# Shaping an antibody against a winged-helix domain

How does an antibody grip a surface where charged side chains lie right beside exposed aromatic rings? Charges and polar groups need partners to replace the water they lose on binding, while rings need close packing. A mostly helical site on the Ribonuclease R winged-helix domain-containing protein poses both problems. None of these antibodies has been made or assayed, and every structure and outcome is computed.

Target sequence: MDNLISNQILELINSSDEPLETKEIEEKIKDKIKHETVTRTKIFYRLNNLRGEGLIKGKFIGSGKGVWVWWGSKLFDKEIKQ

Starting antibody Fv: VH: QVELVQSGAEVKKPGESLKISCKGSGYTFTSLPLGWVRQAPGKGLEWMGIIWPRRSNTRYSPSFQGQVTISADKSISTAYLQWSSLKASDTAMYYCATMGPDNPAYDYWGQGTLVTVSS VL: DIALTQPASVSGSPGQSITISCTGTSSFDLGDNDVSWYQQHPGKAPKLMIYDTSSRASGVSNRFSGSKSGNTASLTISGLQAEDEADYYCSSLEDTTVSTVFGGGTKLTVL

Numbering runs sequentially along each chain and follows no antibody scheme. One target helix presents basic R40, K42 and R46, aromatic F44 and Y45, and acidic E53, with strand residues F60 and W68 nearby. Each design is built on, and compared with, the best design so far.

## Heavy-chain M99Q+P101L

In CDR-H3, M99 rests against target Y45, while P101 grazes Y45 and R46. What happens when they become glutamine and leucine?

The design is a better predicted binder, and both swaps carry forward. Q99 keeps the packing and adds a hydrogen bond to Y45, while L101 makes only glancing contact. The added bond is a plausible cause, though this pair cannot separate the two swaps.

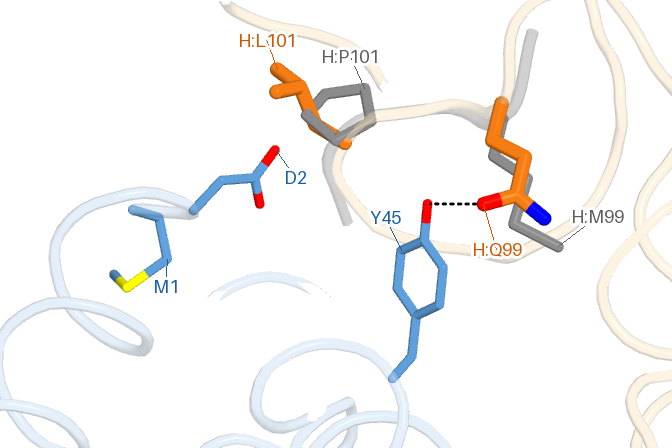
Heavy-chain M99Q+P101L beside target M1, D2 and Y45, with old side chains gray, new ones orange and target residues blue. Each close-up shows one of several predicted models, with close polar atoms joined by dashes; the text counts only contacts that most of the models share.

## Light-chain D95L

D95 in CDR-L3 forms a salt bridge with target R40, touches F44 and makes a backbone hydrogen bond to W68. How does leucine fare here?

The swap is predicted to be deleterious. L95 lies against R40 and F44 and keeps the backbone bond, but nonpolar contact probably cannot repay the lost charge pair.

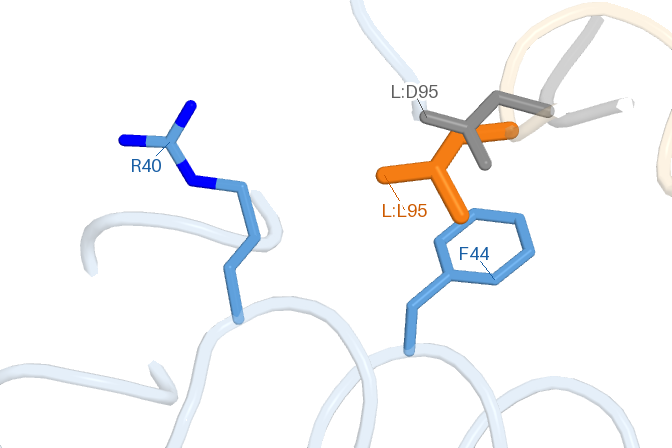
Light-chain D95L with target R40 and F44.

## Light-chain D29G

D29 in CDR-L1 has no lasting contact with the target. Does changing it to glycine matter?

It does: this is a poorer predicted binder. G29 makes no lasting contact either, so direct contacts do not explain the result. A looser loop or less negative charge near a basic surface might contribute.

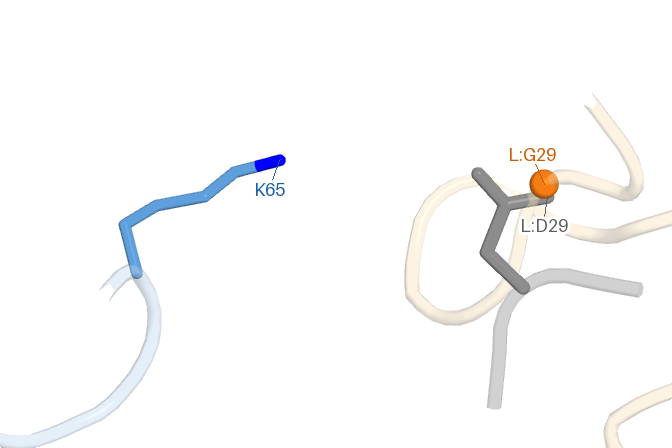
Light-chain D29G with target K65.

## Heavy-chain N57T+L101H

N57 in CDR-H2 sits against target G52 and hydrogen bonds to its backbone, while L101 brushes D2, Y45 and N49. What do threonine and histidine change?

The pair is predicted to be neutral and is not kept. T57 reproduces both contacts with G52, and H101 stays at the margin. Threonine's hydroxyl can apparently stand in for the amide.

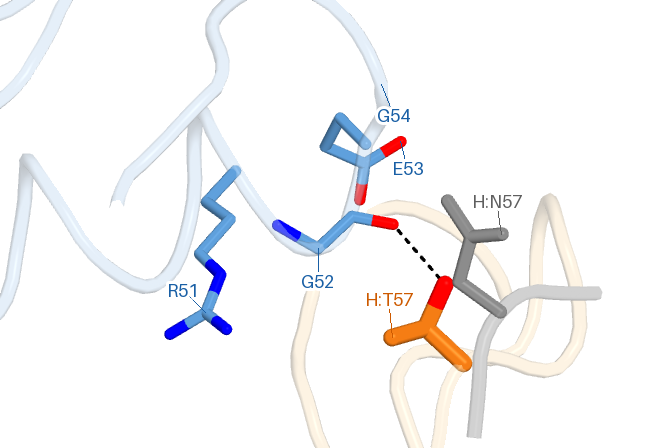
Heavy-chain N57T with target R51, G52, E53 and G54.

## Heavy-chain R54H+D102V

R54 in CDR-H2 forms a salt bridge with target E53. D102 in CDR-H3 forms another with R46, plus a backbone hydrogen bond to K42. What follows from histidine and valine in their places?

The result is a far poorer predicted binder. No reliable bound arrangement emerges, so new contacts cannot be described. Removing two complementary charges is a likely cause, with each swap's share unknown.

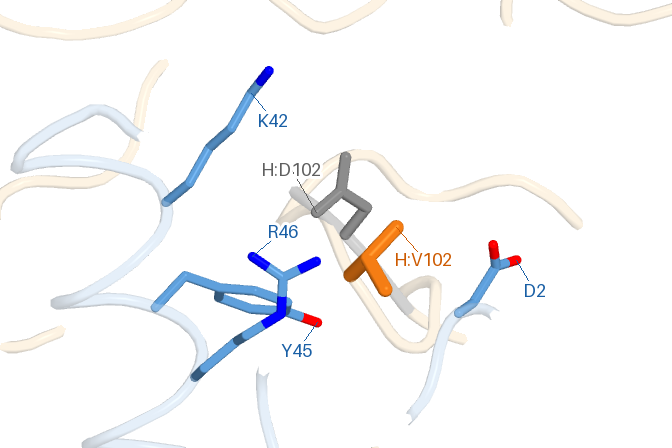
Heavy-chain D102V with target D2, K42, Y45 and R46.

## Light-chain T96F

T96 in CDR-L3 leans on target F60. How does phenylalanine do against that ring?

It is predicted to be damaging. F96 still meets F60 but finds no additional partner, and heavy-chain D102 loses its backbone bond to target K42. The extra bulk may shift the fit, though the contacts give no clear cause.

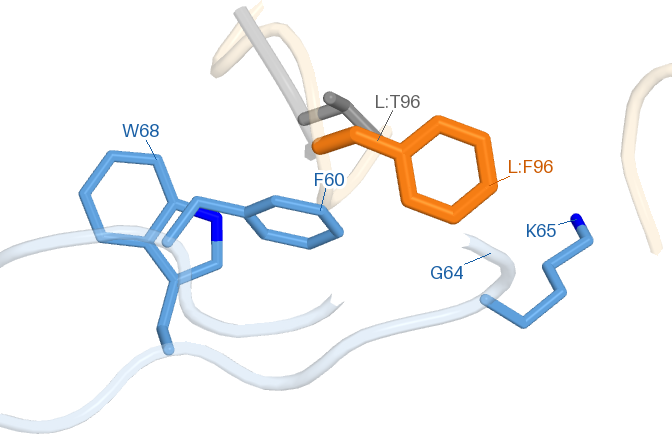
Light-chain T96F with target F60, G64, K65 and W68.

## Heavy-chain G100N

G100 in CDR-H3 bonds to target Y45 through its backbone. What does giving it an asparagine side chain do?

The swap is predicted to be beneficial and joins the best design so far. N100 keeps the same bond and adds no target contact, leaving the gain unexplained by contacts. Asparagine is less flexible than glycine and may steady the loop.

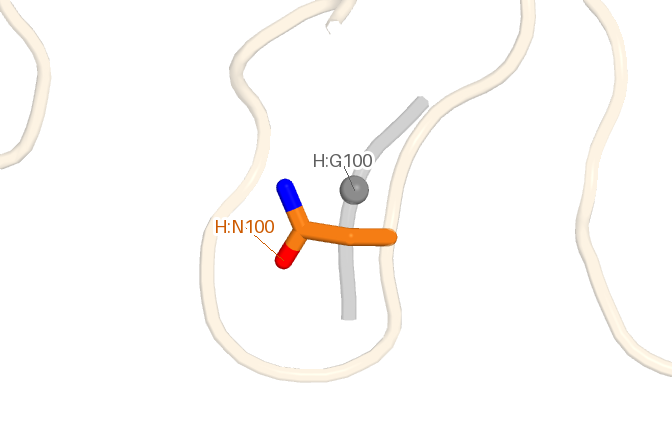
Heavy-chain G100N, with no target residue near enough to draw.

## Heavy-chain R55G+L101G

R55 in CDR-H2 hydrogen bonds to the backbone of target E53 and G54 and lies against G54. L101 skims Y45, R46 and N49. What if both become glycine?

The pair is predicted to be tolerated, with no clear gain, and is not carried forward. G55 has no steady contact, G101 remains marginal, and heavy-chain N100 loses its bond to Y45. These interactions seem dispensable, unless one swap offsets the other.

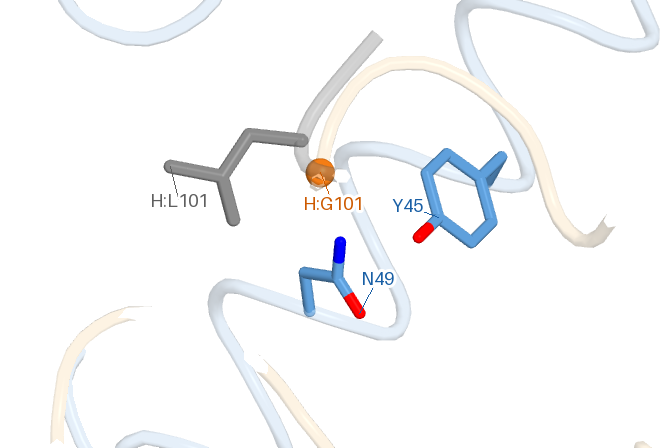
Heavy-chain L101G with target Y45 and N49.

## Heavy-chain N100V+D102E

N100 makes its backbone bond to target Y45, and D102 now pairs with both K42 and R46. How does the loop respond to valine and a longer acid?

The combination is predicted to be strongly deleterious. V100 loses the bond, and E102 keeps R46 but gives up K42, touching target M1 and D2 instead. Branched valine may distort the loop, or glutamate may carry its charge too far out.

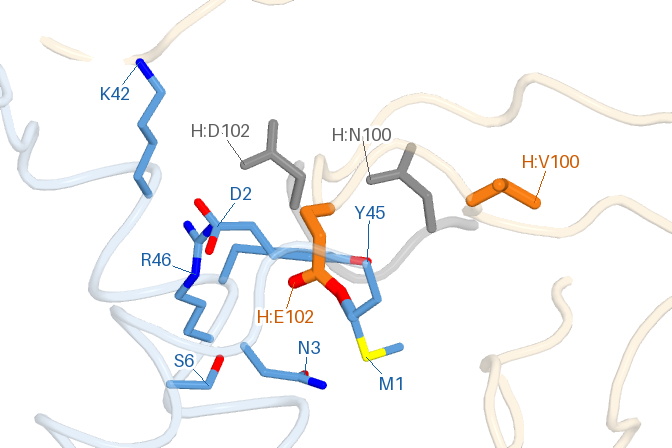
Heavy-chain N100V+D102E with target residues including M1, D2, K42, Y45 and R46.

## Heavy-chain N103E

N103 in CDR-H3 makes a backbone hydrogen bond to target Y45. What does a second acid next to D102 bring?

It gives a poorer predicted binder. E103 keeps the bond and forms a salt bridge with target K42, but heavy-chain D102 loses its own bridge to that lysine. The neighboring acids appear to compete for one partner.

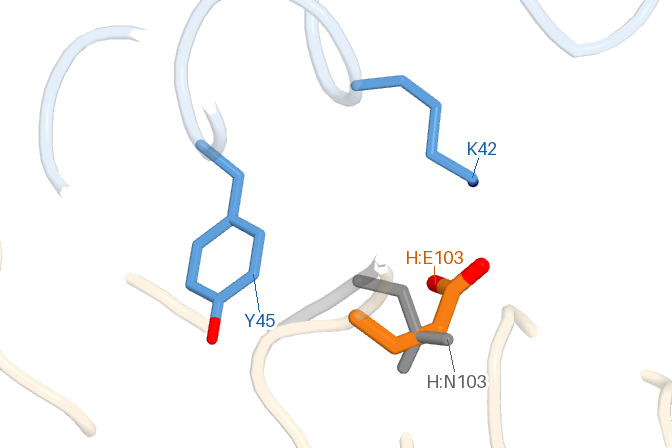
Heavy-chain N103E with target K42 and Y45.

## Light-chain V98Y

V98 in CDR-L3 nestles among target F44, N48 and W68. How does the larger tyrosine suit this spot?

The swap is predicted to be damaging. Y98 contacts F44, N48 and Y45 but leaves W68, and a salt bridge from light-chain D32 to target R40 disappears. The ring may need more room than this spot offers.

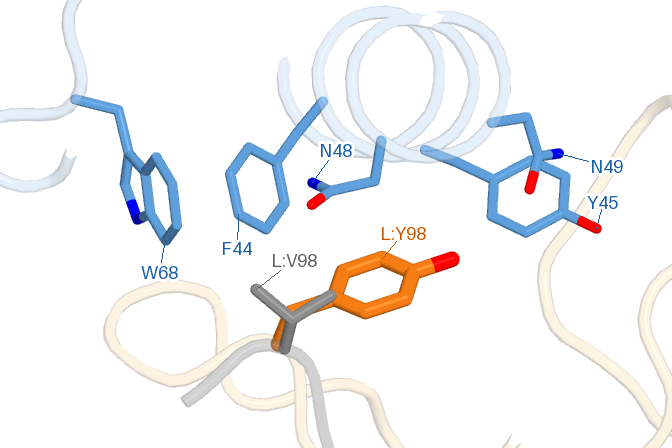
Light-chain V98Y with target F44, Y45, N48, N49 and W68.

## Heavy-chain R54F+N57F

R54 pairs with target E53, and N57 bonds to the backbone of G52. What comes of making both phenylalanine?

This design is a much poorer predicted binder. F54 hardly reaches E53, and F57 lies on G52 without a hydrogen bond. This end of the helix probably needs polar partners, although neither swap can be blamed alone.

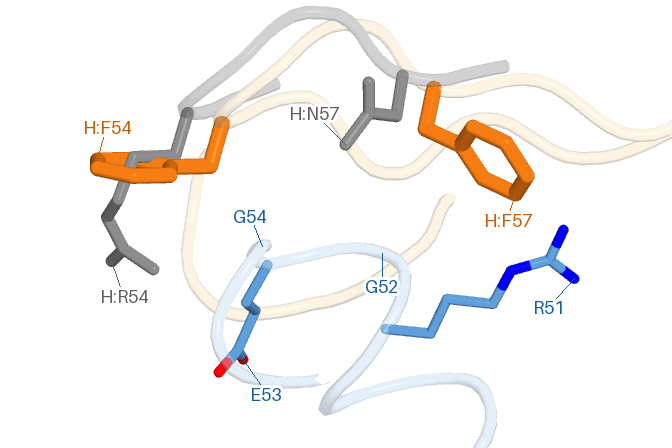
Heavy-chain R54F+N57F with target R51, G52, E53 and G54.

## Light-chain V98A

V98 still contacts target F44, N48 and W68. How does the smaller alanine suit this spot?

The swap is predicted to be advantageous and is kept. A98 retains F44 and W68 while releasing N48. Heavy-chain D102 gains contacts with target K42 and R46, and heavy-chain P104 with T41, although light-chain D32 loses its bridge to R40. Together with the tyrosine result, this suggests that a small residue lets the antibody settle closer.

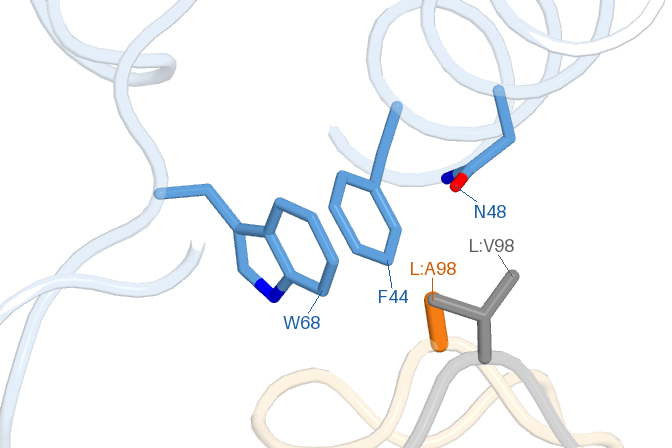
Light-chain V98A with target F44, N48 and W68.

## Heavy-chain D102K+N103P

D102 bridges target K42 and R46 but also lies near acidic D2. N103 now only brushes K42 and Y45. What is the effect of lysine and proline?

The pair is predicted to be severely damaging. K102 holds no steady contact, and P103 just grazes Y45. Lysine is likely repelled by the two basic residues, and proline may also constrain the loop unfavorably.

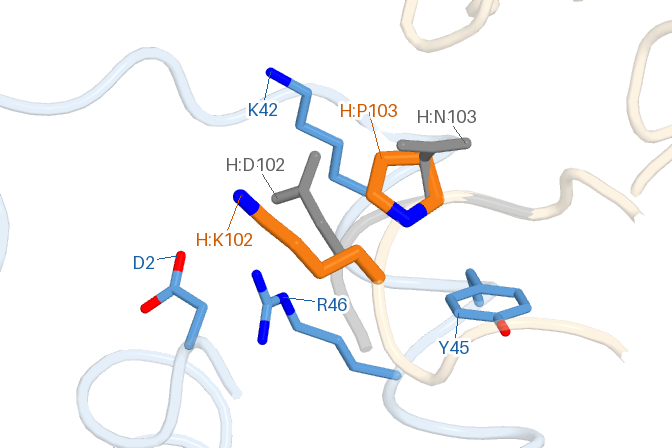
Heavy-chain D102K+N103P with target D2, K42, Y45 and R46.

## Heavy-chain L101Y

L101 lightly touches target D2, Y45 and R46. Does tyrosine make a difference?

The swap is predicted to be neutral, so leucine stays. Y101 touches the same residues just as lightly. As with histidine and glycine here, the side chain seems too peripheral to matter much.

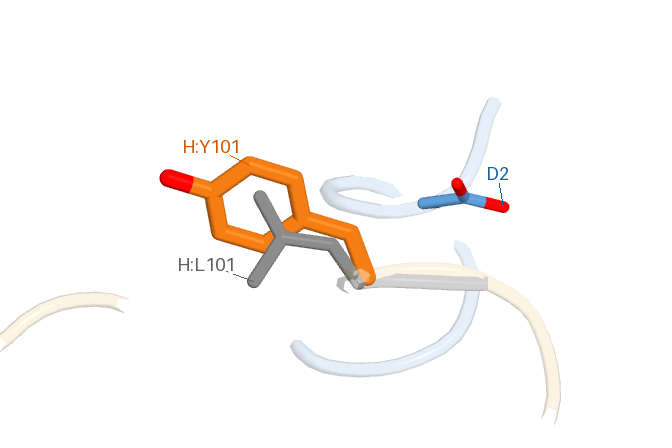
Heavy-chain L101Y with target D2.

## Heavy-chain N100R + light-chain D95L

Heavy-chain N100 makes a backbone bond to target Y45. Light-chain D95 makes one to W68 and pairs with R40. How do arginine and leucine fare together?

They make a far poorer predicted binder. Both backbone bonds survive, but L95 trades its salt bridge for packing against R40 and F44, and heavy-chain D102 loses its hold on K42. D95L alone costs less in an earlier design, so R100 may add harm by bringing positive charge toward a basic surface.

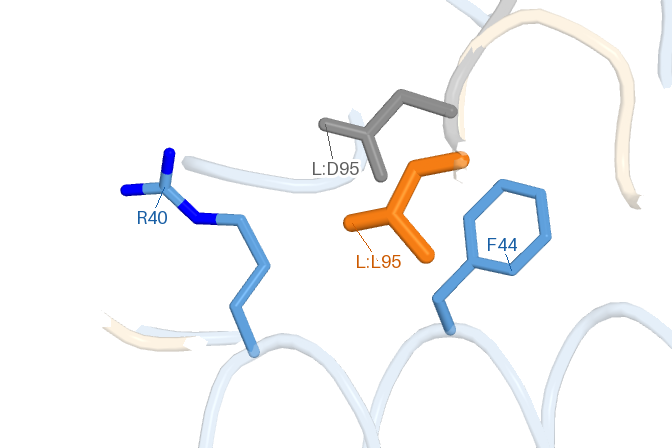
Light-chain D95L with target R40 and F44.

## Heavy-chain D102Y

D102 forms salt bridges with target K42 and R46, close to the like charge of D2. What happens with an uncharged tyrosine?

The change is predicted to be deleterious. Y102 rests against D2 and keeps a backbone bond to R46, but both salt bridges vanish. This single swap suggests that the bridges outweigh any repulsion from D2.

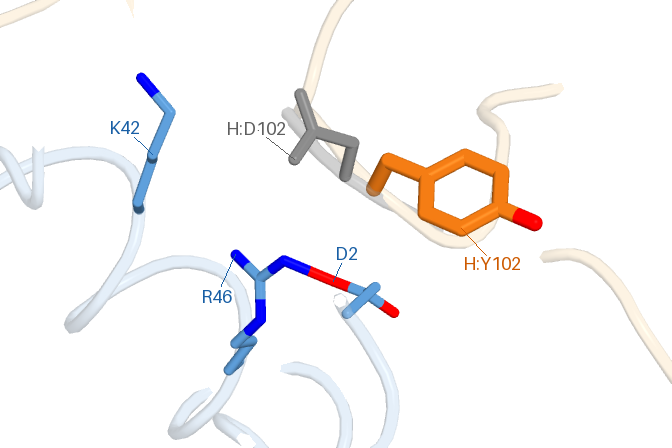
Heavy-chain D102Y with target D2, K42 and R46.

## Heavy-chain Q99M

Q99 both packs against target Y45 and hydrogen bonds to it. What does a return to methionine do?

It is predicted to be highly damaging. M99 keeps the packing without the hydrogen bond, and heavy-chain D102 loses its contacts with K42. This isolates position 99, where glutamine probably anchors Y45 and helps position the rest of CDR-H3.

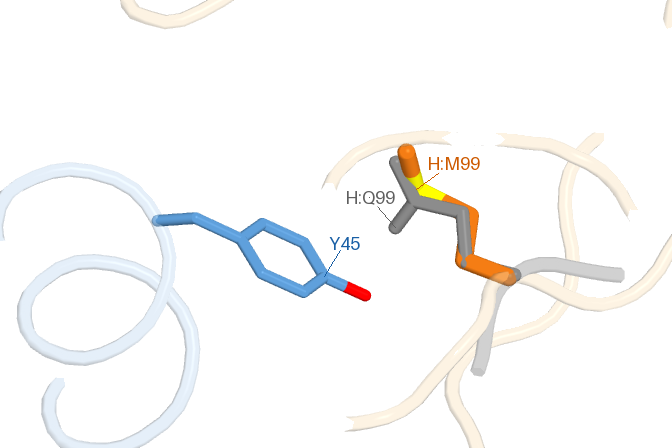
Heavy-chain Q99M with target Y45.

## Heavy-chain M99Q+G100N+P101L with light-chain V98A

The best design overall carries these four swaps and is a far better predicted binder than the start.

Final sequence: VH: QVELVQSGAEVKKPGESLKISCKGSGYTFTSLPLGWVRQAPGKGLEWMGIIWPRRSNTRYSPSFQGQVTISADKSISTAYLQWSSLKASDTAMYYCATQNLDNPAYDYWGQGTLVTVSS VL: DIALTQPASVSGSPGQSITISCTGTSSFDLGDNDVSWYQQHPGKAPKLMIYDTSSRASGVSNRFSGSKSGNTASLTISGLQAEDEADYYCSSLEDTTASTVFGGGTKLTVL

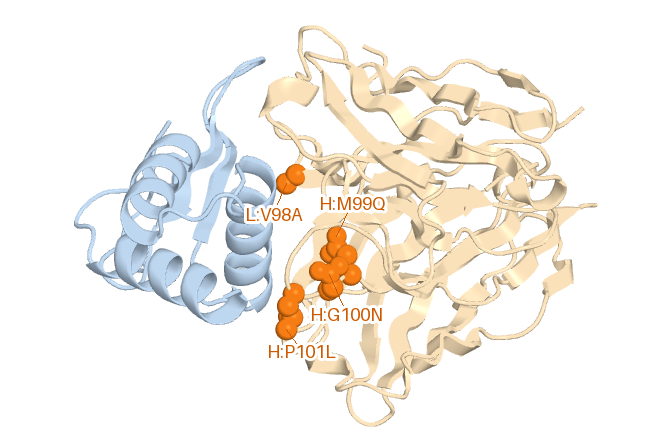
The whole final complex, with the target pale blue, the antibody pale orange and side chains that differ from the start as orange spheres.

## What this target wants from a binder

The predictions favor well-placed acids facing the basic helix: aspartate at heavy-chain 102 for target K42 and R46, and at light-chain 95 for R40. They favor glutamine at heavy-chain 99 to pack against and bond to Y45, and a small alanine at light-chain 98 beside F44 and W68.

At the helix end, paired swaps point to arginine at heavy-chain 54 for target E53 and a small hydrogen-bonding residue at heavy-chain 57 for G52. Heavy-chain N100 and light-chain D29 are both preferred to glycine, for reasons the contacts leave open. Heavy-chain 101 accepts varied side chains.

The predictions argue against removing or reversing the paired charges, adding a competing acid at heavy-chain 103, and placing bulky rings at light-chain 96 or 98, even where the target offers aromatic partners.